A helical minibinder against a putative nickel-responsive regulator

The site on this euryarchaeal protein, a putative nickel-responsive regulator, poses a problem of mixed chemistry. It is largely a face of β-strands, where valines, isoleucines and leucines lie among serines, threonines and charged side chains. A binder has to cover the hydrophobic surface while compensating any polar groups that it takes out of water.

The target sequence: MTSVLRFGVSIPPDLLDKFDKIIESEGYESRSEAIRDMVRGYIVKRQWISGEEDAVCTISLVYDHTKRGIAEKITDVEHHHIKEIVTTSHVHLDEENCLEVIIIKGNSEKIRDFARYLLSIKGIKHGDFIIVSTGKGIQ

The starting binder, 67 residues long: GDEEEAEIQFVINLDKNDFQEQIKKIKALVAAGGSKEDPEVDSKKIEDVFAKKFKIFQKTYRELANQ

Here is the predicted structure of the unmutated complex.
Amino acid sequence: MTSVLRFGVSIPPDLLDKFDKIIESEGYESRSEAIRDMVRGYIVKRQWISGEEDAVCTISLVYDHTKRGIAEKITDVEHHHIKEIVTTSHVHLDEENCLEVIIIKGNSEKIRDFARYLLSIKGIKHGDFIIVSTGKGIQ
Amino acid sequence: GDEEEAEIQFVINLDKNDFQEQIKKIKALVAAGGSKEDPEVDSKKIEDVFAKKFKIFQKTYRELANQ
Repeated sequence: MTSVLRFGVSIPPDLLDKFDKIIESEGYESRSEAIRDMVRGYIVKRQWISGEEDAVCTISLVYDHTKRGIAEKITDVEHHHIKEIVTTSHVHLDEENCLEVIIIKGNSEKIRDFARYLLSIKGIKHGDFIIVSTGKGIQ
Repeated sequence: GDEEEAEIQFVINLDKNDFQEQIKKIKALVAAGGSKEDPEVDSKKIEDVFAKKFKIFQKTYRELANQ
């Protein structure tokens, strides 16, 4: 980029003070540096909403291993996406809790639908996913 | 090129923060569940799996982004 644009924002002083402390703790040398990264990150996250691009998704699930049917349902859903799944890990955290972490790649809409379906399985204690589109359109 | 690599690294760095937040959420869930085992062992298991997956994520994203 050979030029930049400037804009102004009004932010409550207490909120801005908290923001400054957080970005300093994260290693940023200026507000401009931090805000630029936030803007880029927001744009990257929103690109997967369009459903047009390839993306990589990391899915994390915590469920009660002792509950009948949950593990089998997760495995069945994974089998429908064998070509997209890069890796899975099953970790027994304690007698009840199993953590499963999945990395999947492919069409943004498909892998988002897969992630949402997994999170909808009854008995999931924790479910979240992190999806990022490929570099096309990233500034 | 160098500019494309910088963009890829920026996305990877942003995603690293999201991984750390997931680790924190899962640790809090397990601790709230009243685990009778050593909390440091449970925490290490969580950190280790996410560390391994983050490395695989980096490789996967770079490969896909460069196609």

The binder laid two helices, joined by a loop, across this face. All structures and effects on binding described here were computed, and none was measured. Each variant was made from the best design so far, called the reference, and compared with it. Mutations were always in the binder.

Y61→M changed a second-helix tyrosine that lay against target V56, V132, S133 and T134 and hydrogen-bonded to the S133 backbone. The prediction was that it left the binder holding the target less tightly. Methionine kept the other neighbours but lost S133, so the aromatic ring, its hydroxyl or both probably mattered. The tyrosine stayed.

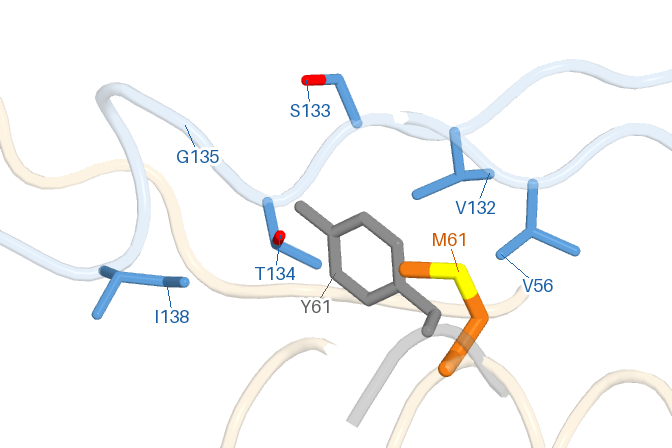
Y61→M, with the old side chain in gray, the new one in orange, and target residues including V56, V132, S133 and T134 in blue. These views use one predicted model apiece and draw its polar contacts as dashes; the text goes by what most predictions agree on, which may be fewer bonds.

K53→Q replaced a second-helix lysine that hydrogen-bonded to target T87 and S89 and also touched T88, V101 and I103. Computationally, this variant bound more favorably, and it became the reference. Glutamine gave up those hydrogen bonds for one to the V101 backbone, while binder E7 gained a salt bridge to target R40. A neutral amide may be cheaper to bury here than a charge with no acidic partner.

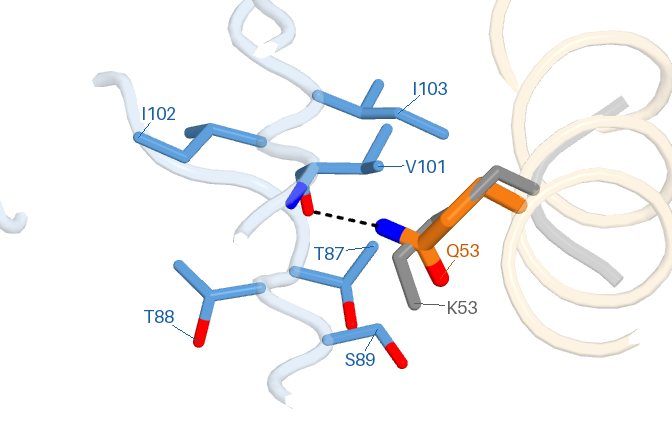
K53→Q with target T87, S89, V101 and I103.

F19→S removed a first-helix ring that rested on target T58. The mutation was expected to weaken the complex greatly and was not kept. Serine only grazed target I130, which suggests that a small polar side chain left empty the space the ring had filled against the sheet.

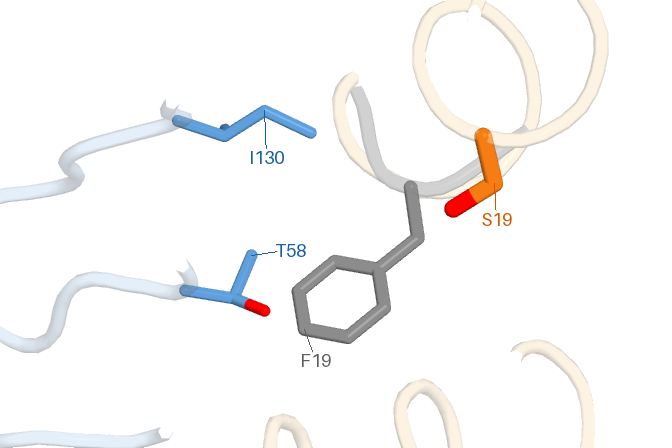
F19→S beside target T58 and I130.

Q22→R, a turn further along, put a positive charge where glutamine had touched target D128. Predicted binding went down, and the glutamine stayed. Yet arginine formed a salt bridge with D128 and hydrogen bonds to target T58 and S60. Binder F10 and V11 lost contacts with a target helix, so accommodating the long, charged side chain may have cost more than its new bonds returned.

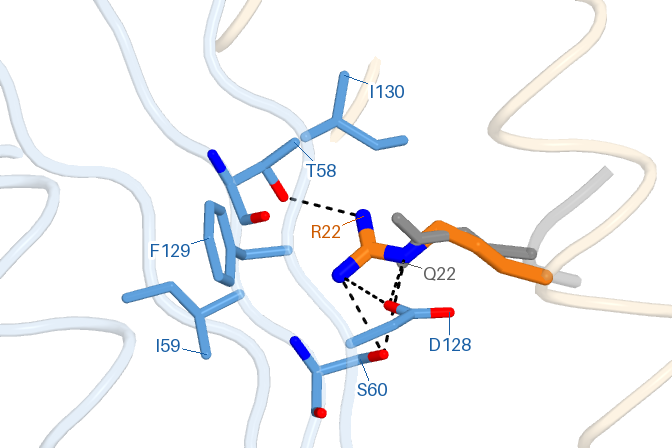
Q22→R among target T58, S60, D128 and I130.

D18→H exchanged a first-helix aspartate that formed a salt bridge with target K45 and touched I130. Put simply, the binder was predicted to stick more tightly, and this variant became the reference. Histidine lay against target D128, F129 and I130. Covering that strand, and removing a negative charge near D128, plausibly outweighed losing both the K45 bridge and the one between binder K25 and target D128.

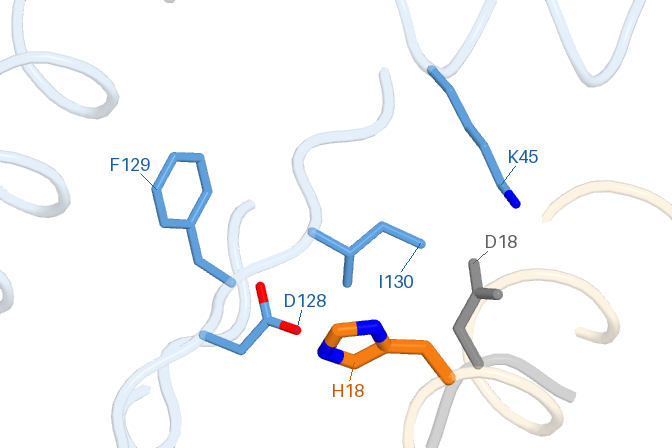
D18→H with target K45, D128, F129 and I130.

I56→V shortened a second-helix residue in contact with target T87. In the model, the binder held on about as tightly as before, and the reference stood. Valine still reached T87 and also met target I103, so the extra carbon of isoleucine seemed dispensable.

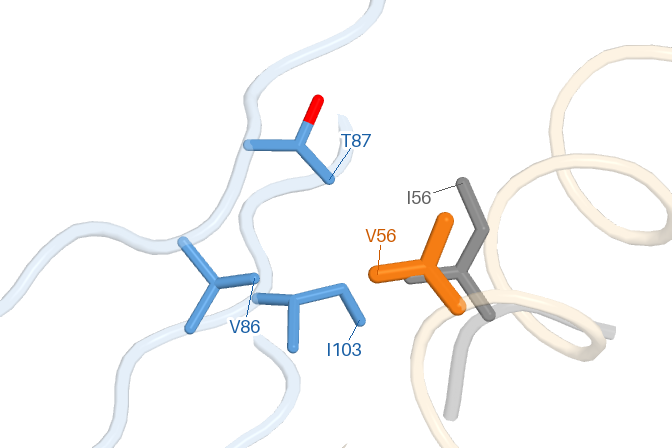
I56→V near target V86, T87 and I103.

Q53→R replaced the glutamine that sat against target S89, V101 and I103 and bonded to the V101 backbone. Computationally, this variant bound far less favorably than the reference and was set aside. Arginine hydrogen-bonded to target T87 and S89, as lysine had, and the backbone bond disappeared. Binder H18 also lost target D128 and F129. With both cations faring worse than glutamine, this patch appeared to suit a neutral side chain.

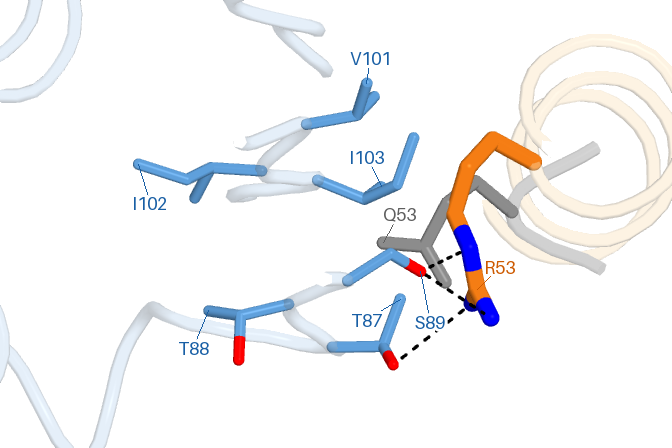
Q53→R with target T87, S89, V101 and I103.

L14→A trimmed a first-helix leucine that leaned on target G41. This was expected to leave the strength of the complex essentially unchanged, and the leucine was retained. Alanine made only glancing contact with target I130, implying that the leucine's contact with the target helix contributed little.

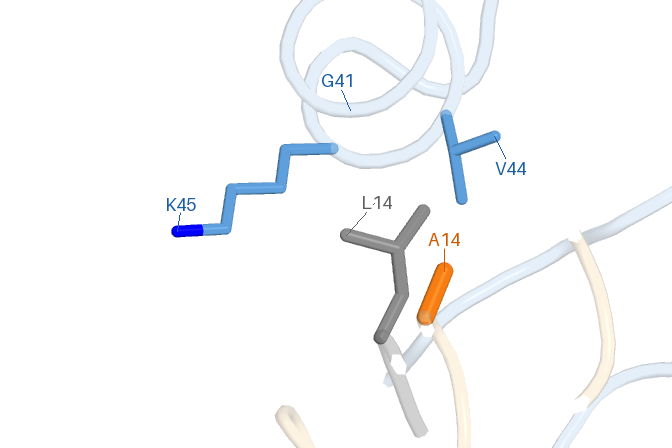
L14→A beside target G41, V44 and K45.

H18→M put a flexible thioether in place of the ring covering target D128, F129 and I130. Predicted binding fell sharply, so histidine stayed. Methionine scarcely reached target I130 and V132, and the binder shifted, with its F10, V11 and L14 losing contacts along the target helix. Hydrophobicity alone was apparently not enough here, and the shape or polarity of histidine may have helped to seat the first helix.

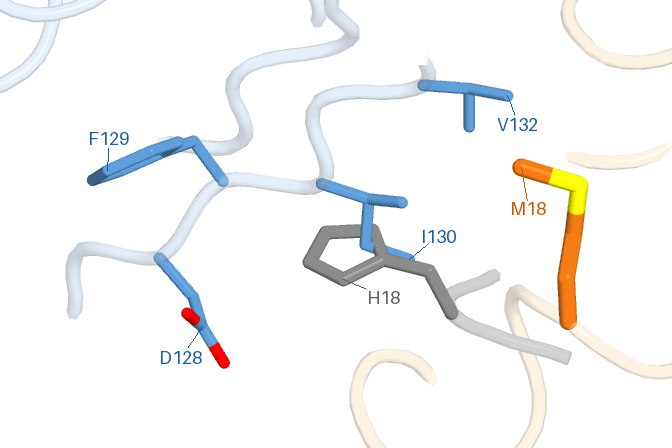
H18→M with target D128, F129, I130 and V132.

I56→H brought a polar ring to the position where isoleucine touched target T87. The modelled binder stuck much as before, and the mutation was not carried forward. Histidine kept the T87 contact. Together with the valine result, this suggested a position tolerant of different shapes and polarities.

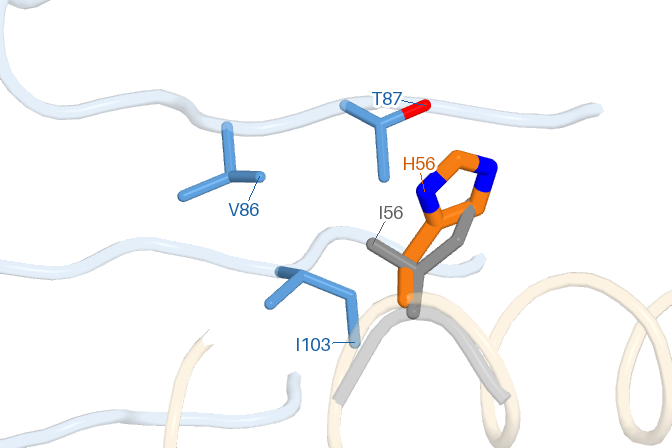
I56→H near target V86, T87 and I103.

I26→T placed a hydroxyl late in the first helix, where isoleucine contacted target V62 and H126. Binding was predicted to be about as tight, leaving the reference in place. Threonine kept V62 and traded H126 for target L99. Elsewhere, binder V30 gained target N97 while binder K45 lost its bond to the target H92 backbone, so small gains and losses may have cancelled.

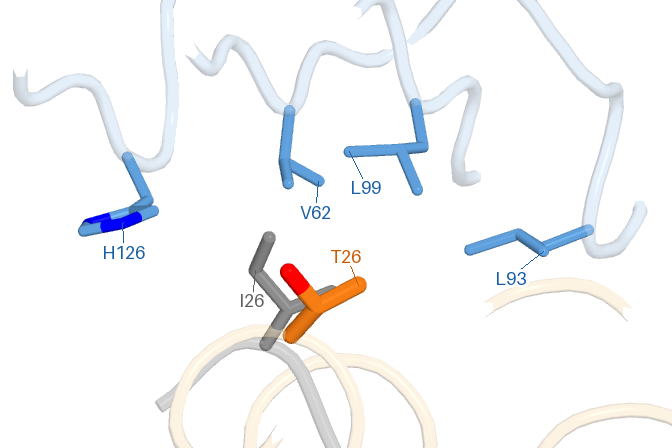
I26→T among target V62, L93, L99 and H126.

K52→T altered a second-helix lysine that only brushed target S89. Computationally, the variant bound comparably to the reference and was not adopted. Threonine had no persistent contact with the target, as would fit a position at the margin of the interface.

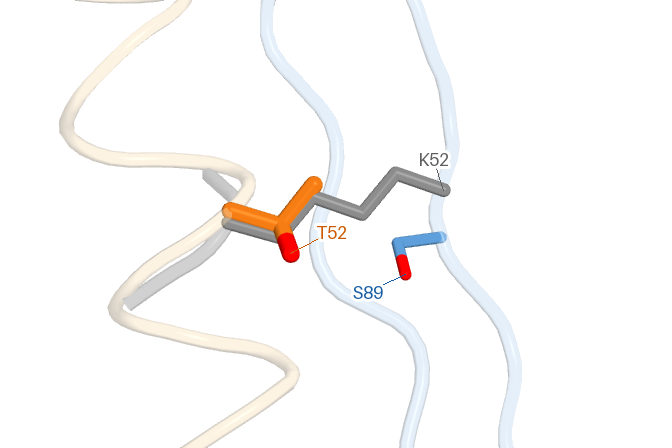
K52→T near target S89.

D15→V replaced a first-helix aspartate that hydrogen-bonded to target T58. The mutation was expected to strengthen the complex, and it joined Q53 and H18 in the reference. Valine settled against target I130 and V132. Binder F57 also gained contact with T58, and binder S35 a hydrogen bond to target D94. An aliphatic group probably suited these hydrophobic neighbours better than a carboxylate, whose hydrogen bond may not have repaid its desolvation.

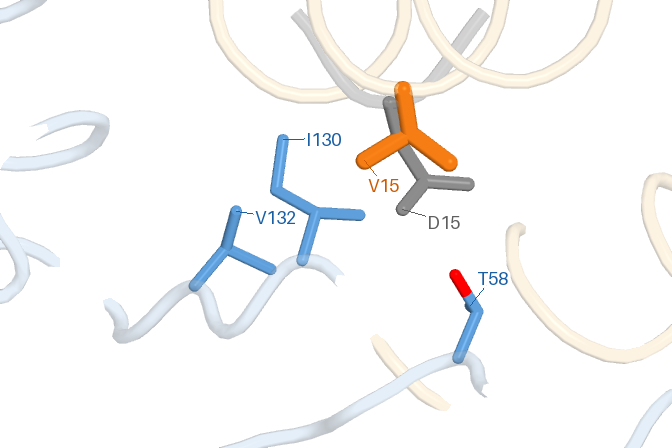
D15→V with target T58, I130 and V132.

E37→R reversed the charge of a loop residue that lay at the edge of contact with target L93 and D94. Predicted binding moved in neither direction to any real extent, and the reference stood. Arginine made salt bridges to target D94 and E96, but binder S35 lost its bond to D94. That trade, or competition from water at the loop, could explain why the charge pairing brought no benefit.

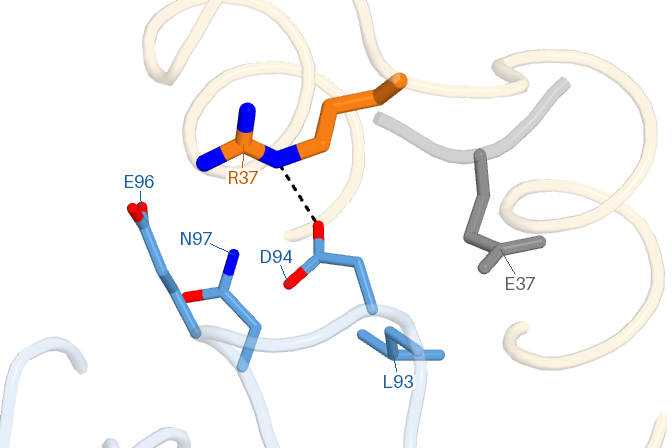
E37→R beside target L93, D94, E96 and N97.

F57→Y added a hydroxyl to a second-helix ring lying on target V56, T58 and V132. In short, the binder was predicted to stick about as well, and phenylalanine stayed. Tyrosine retained only V56, while other contacts rearranged, with binder L14 reaching target I130 and binder Y61 reaching V56. Those gains perhaps offset the losses.

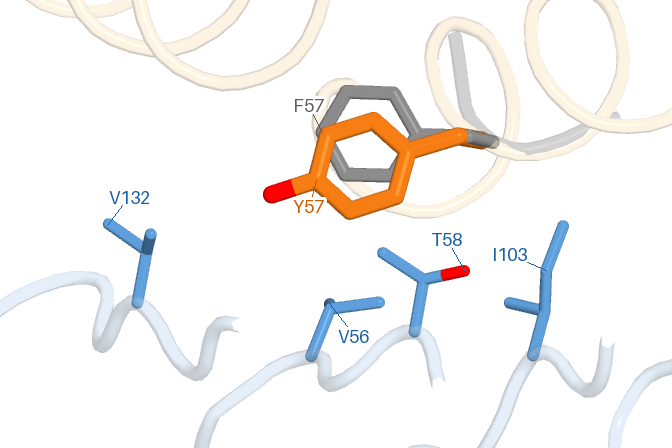
F57→Y among target V56, T58, I103 and V132.

F10→M changed a ring early in the first helix that rested against D37, R40 and G41 of the target helix. By prediction, the binder held the target about as tightly, and the mutation was not kept. Methionine contacted only D37, so broad coverage of this helix seemed to matter little, much as at binder position 14.

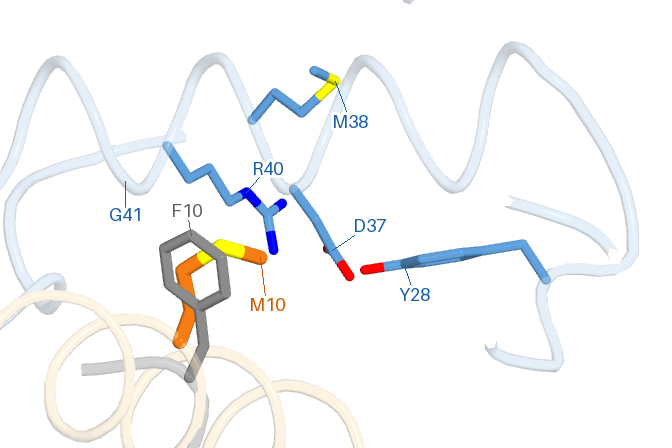
F10→M with target D37, R40 and G41.

E37→Q neutralized the loop glutamate that skimmed target L93 and D94. Computed binding was comparable to that of the reference, which was retained. Glutamine lay against D94 without a salt bridge. Since negative, positive and neutral side chains all fared alike, charge at this position was probably unimportant.

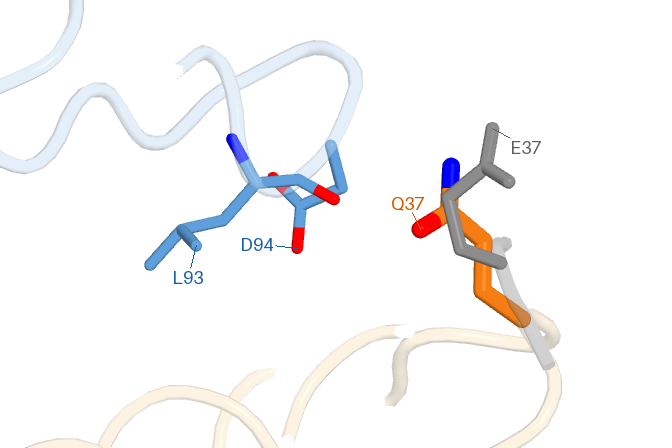
E37→Q beside target L93 and D94.

A65→F enlarged a residue near the end of the second helix that had hardly reached target T134. The complex was expected to be about as stable as before, and alanine stayed. Phenylalanine lay against target T134 and K136, and its backbone hydrogen-bonded to K136. The contacts alone did not explain why this brought no gain.

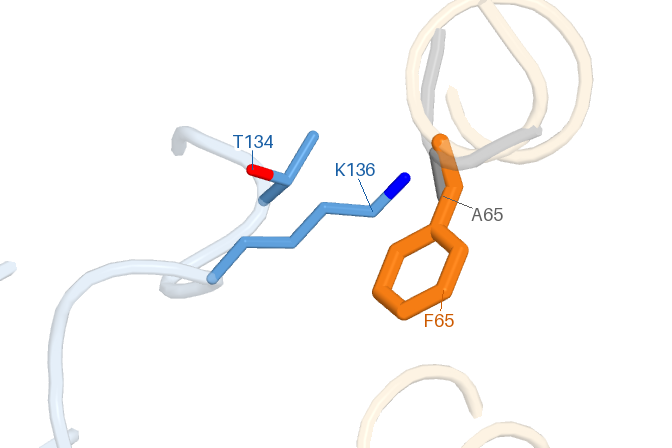
A65→F with target T134 and K136.

The best design overall was D15→V/D18→H/K53→Q. It was predicted to bind far better than the starting binder, and its interface was modelled with confidence.

Its sequence: GDEEEAEIQFVINLVKNHFQEQIKKIKALVAAGGSKEDPEVDSKKIEDVFAKQFKIFQKTYRELANQ

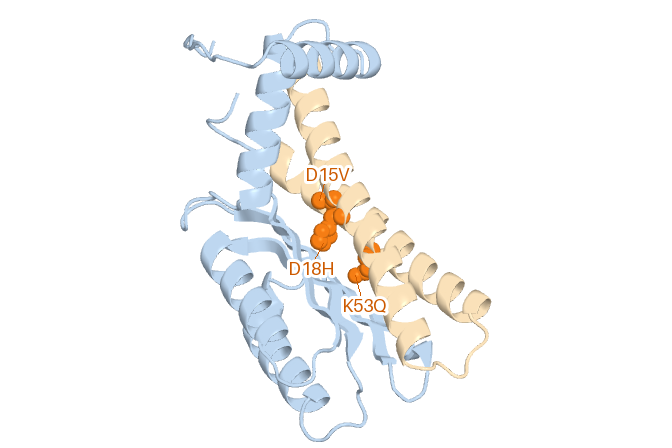
The whole final complex, with the target in pale blue, the binder in pale orange and the side chains of D15→V/D18→H/K53→Q as orange spheres.

For this target, the predictions favored uncharged, well-fitting side chains over the strands. On the binder's first helix, that meant a small hydrophobe at position 15 against target I130 and V132, histidine at 18 across D128 to I130, and the bulk of phenylalanine at 19 over T58, with glutamine preferred to arginine at 22. On the second helix, they favored a neutral amide at 53 that could reach the target V101 backbone, and tyrosine at 61 bonded to the target S133 backbone. Binder I46, V49 and F50 covered the hydrophobic patch of target V91, L93, L99 and V101, although no variant tested their contribution.

Binder positions 10, 14, 26, 37, 52, 56, 57 and 65 tolerated the substitutions tried without predicted gain. The predictions argued most strongly against serine at 19, methionine at 18 and arginine at 53, and also against aspartate at 15 or 18, lysine at 53, arginine at 22 and methionine at 61. Added salt bridges were a poor guide to predicted affinity, which rose in the variants where a charged residue facing the sheet gave way to a neutral one that suited its neighbours.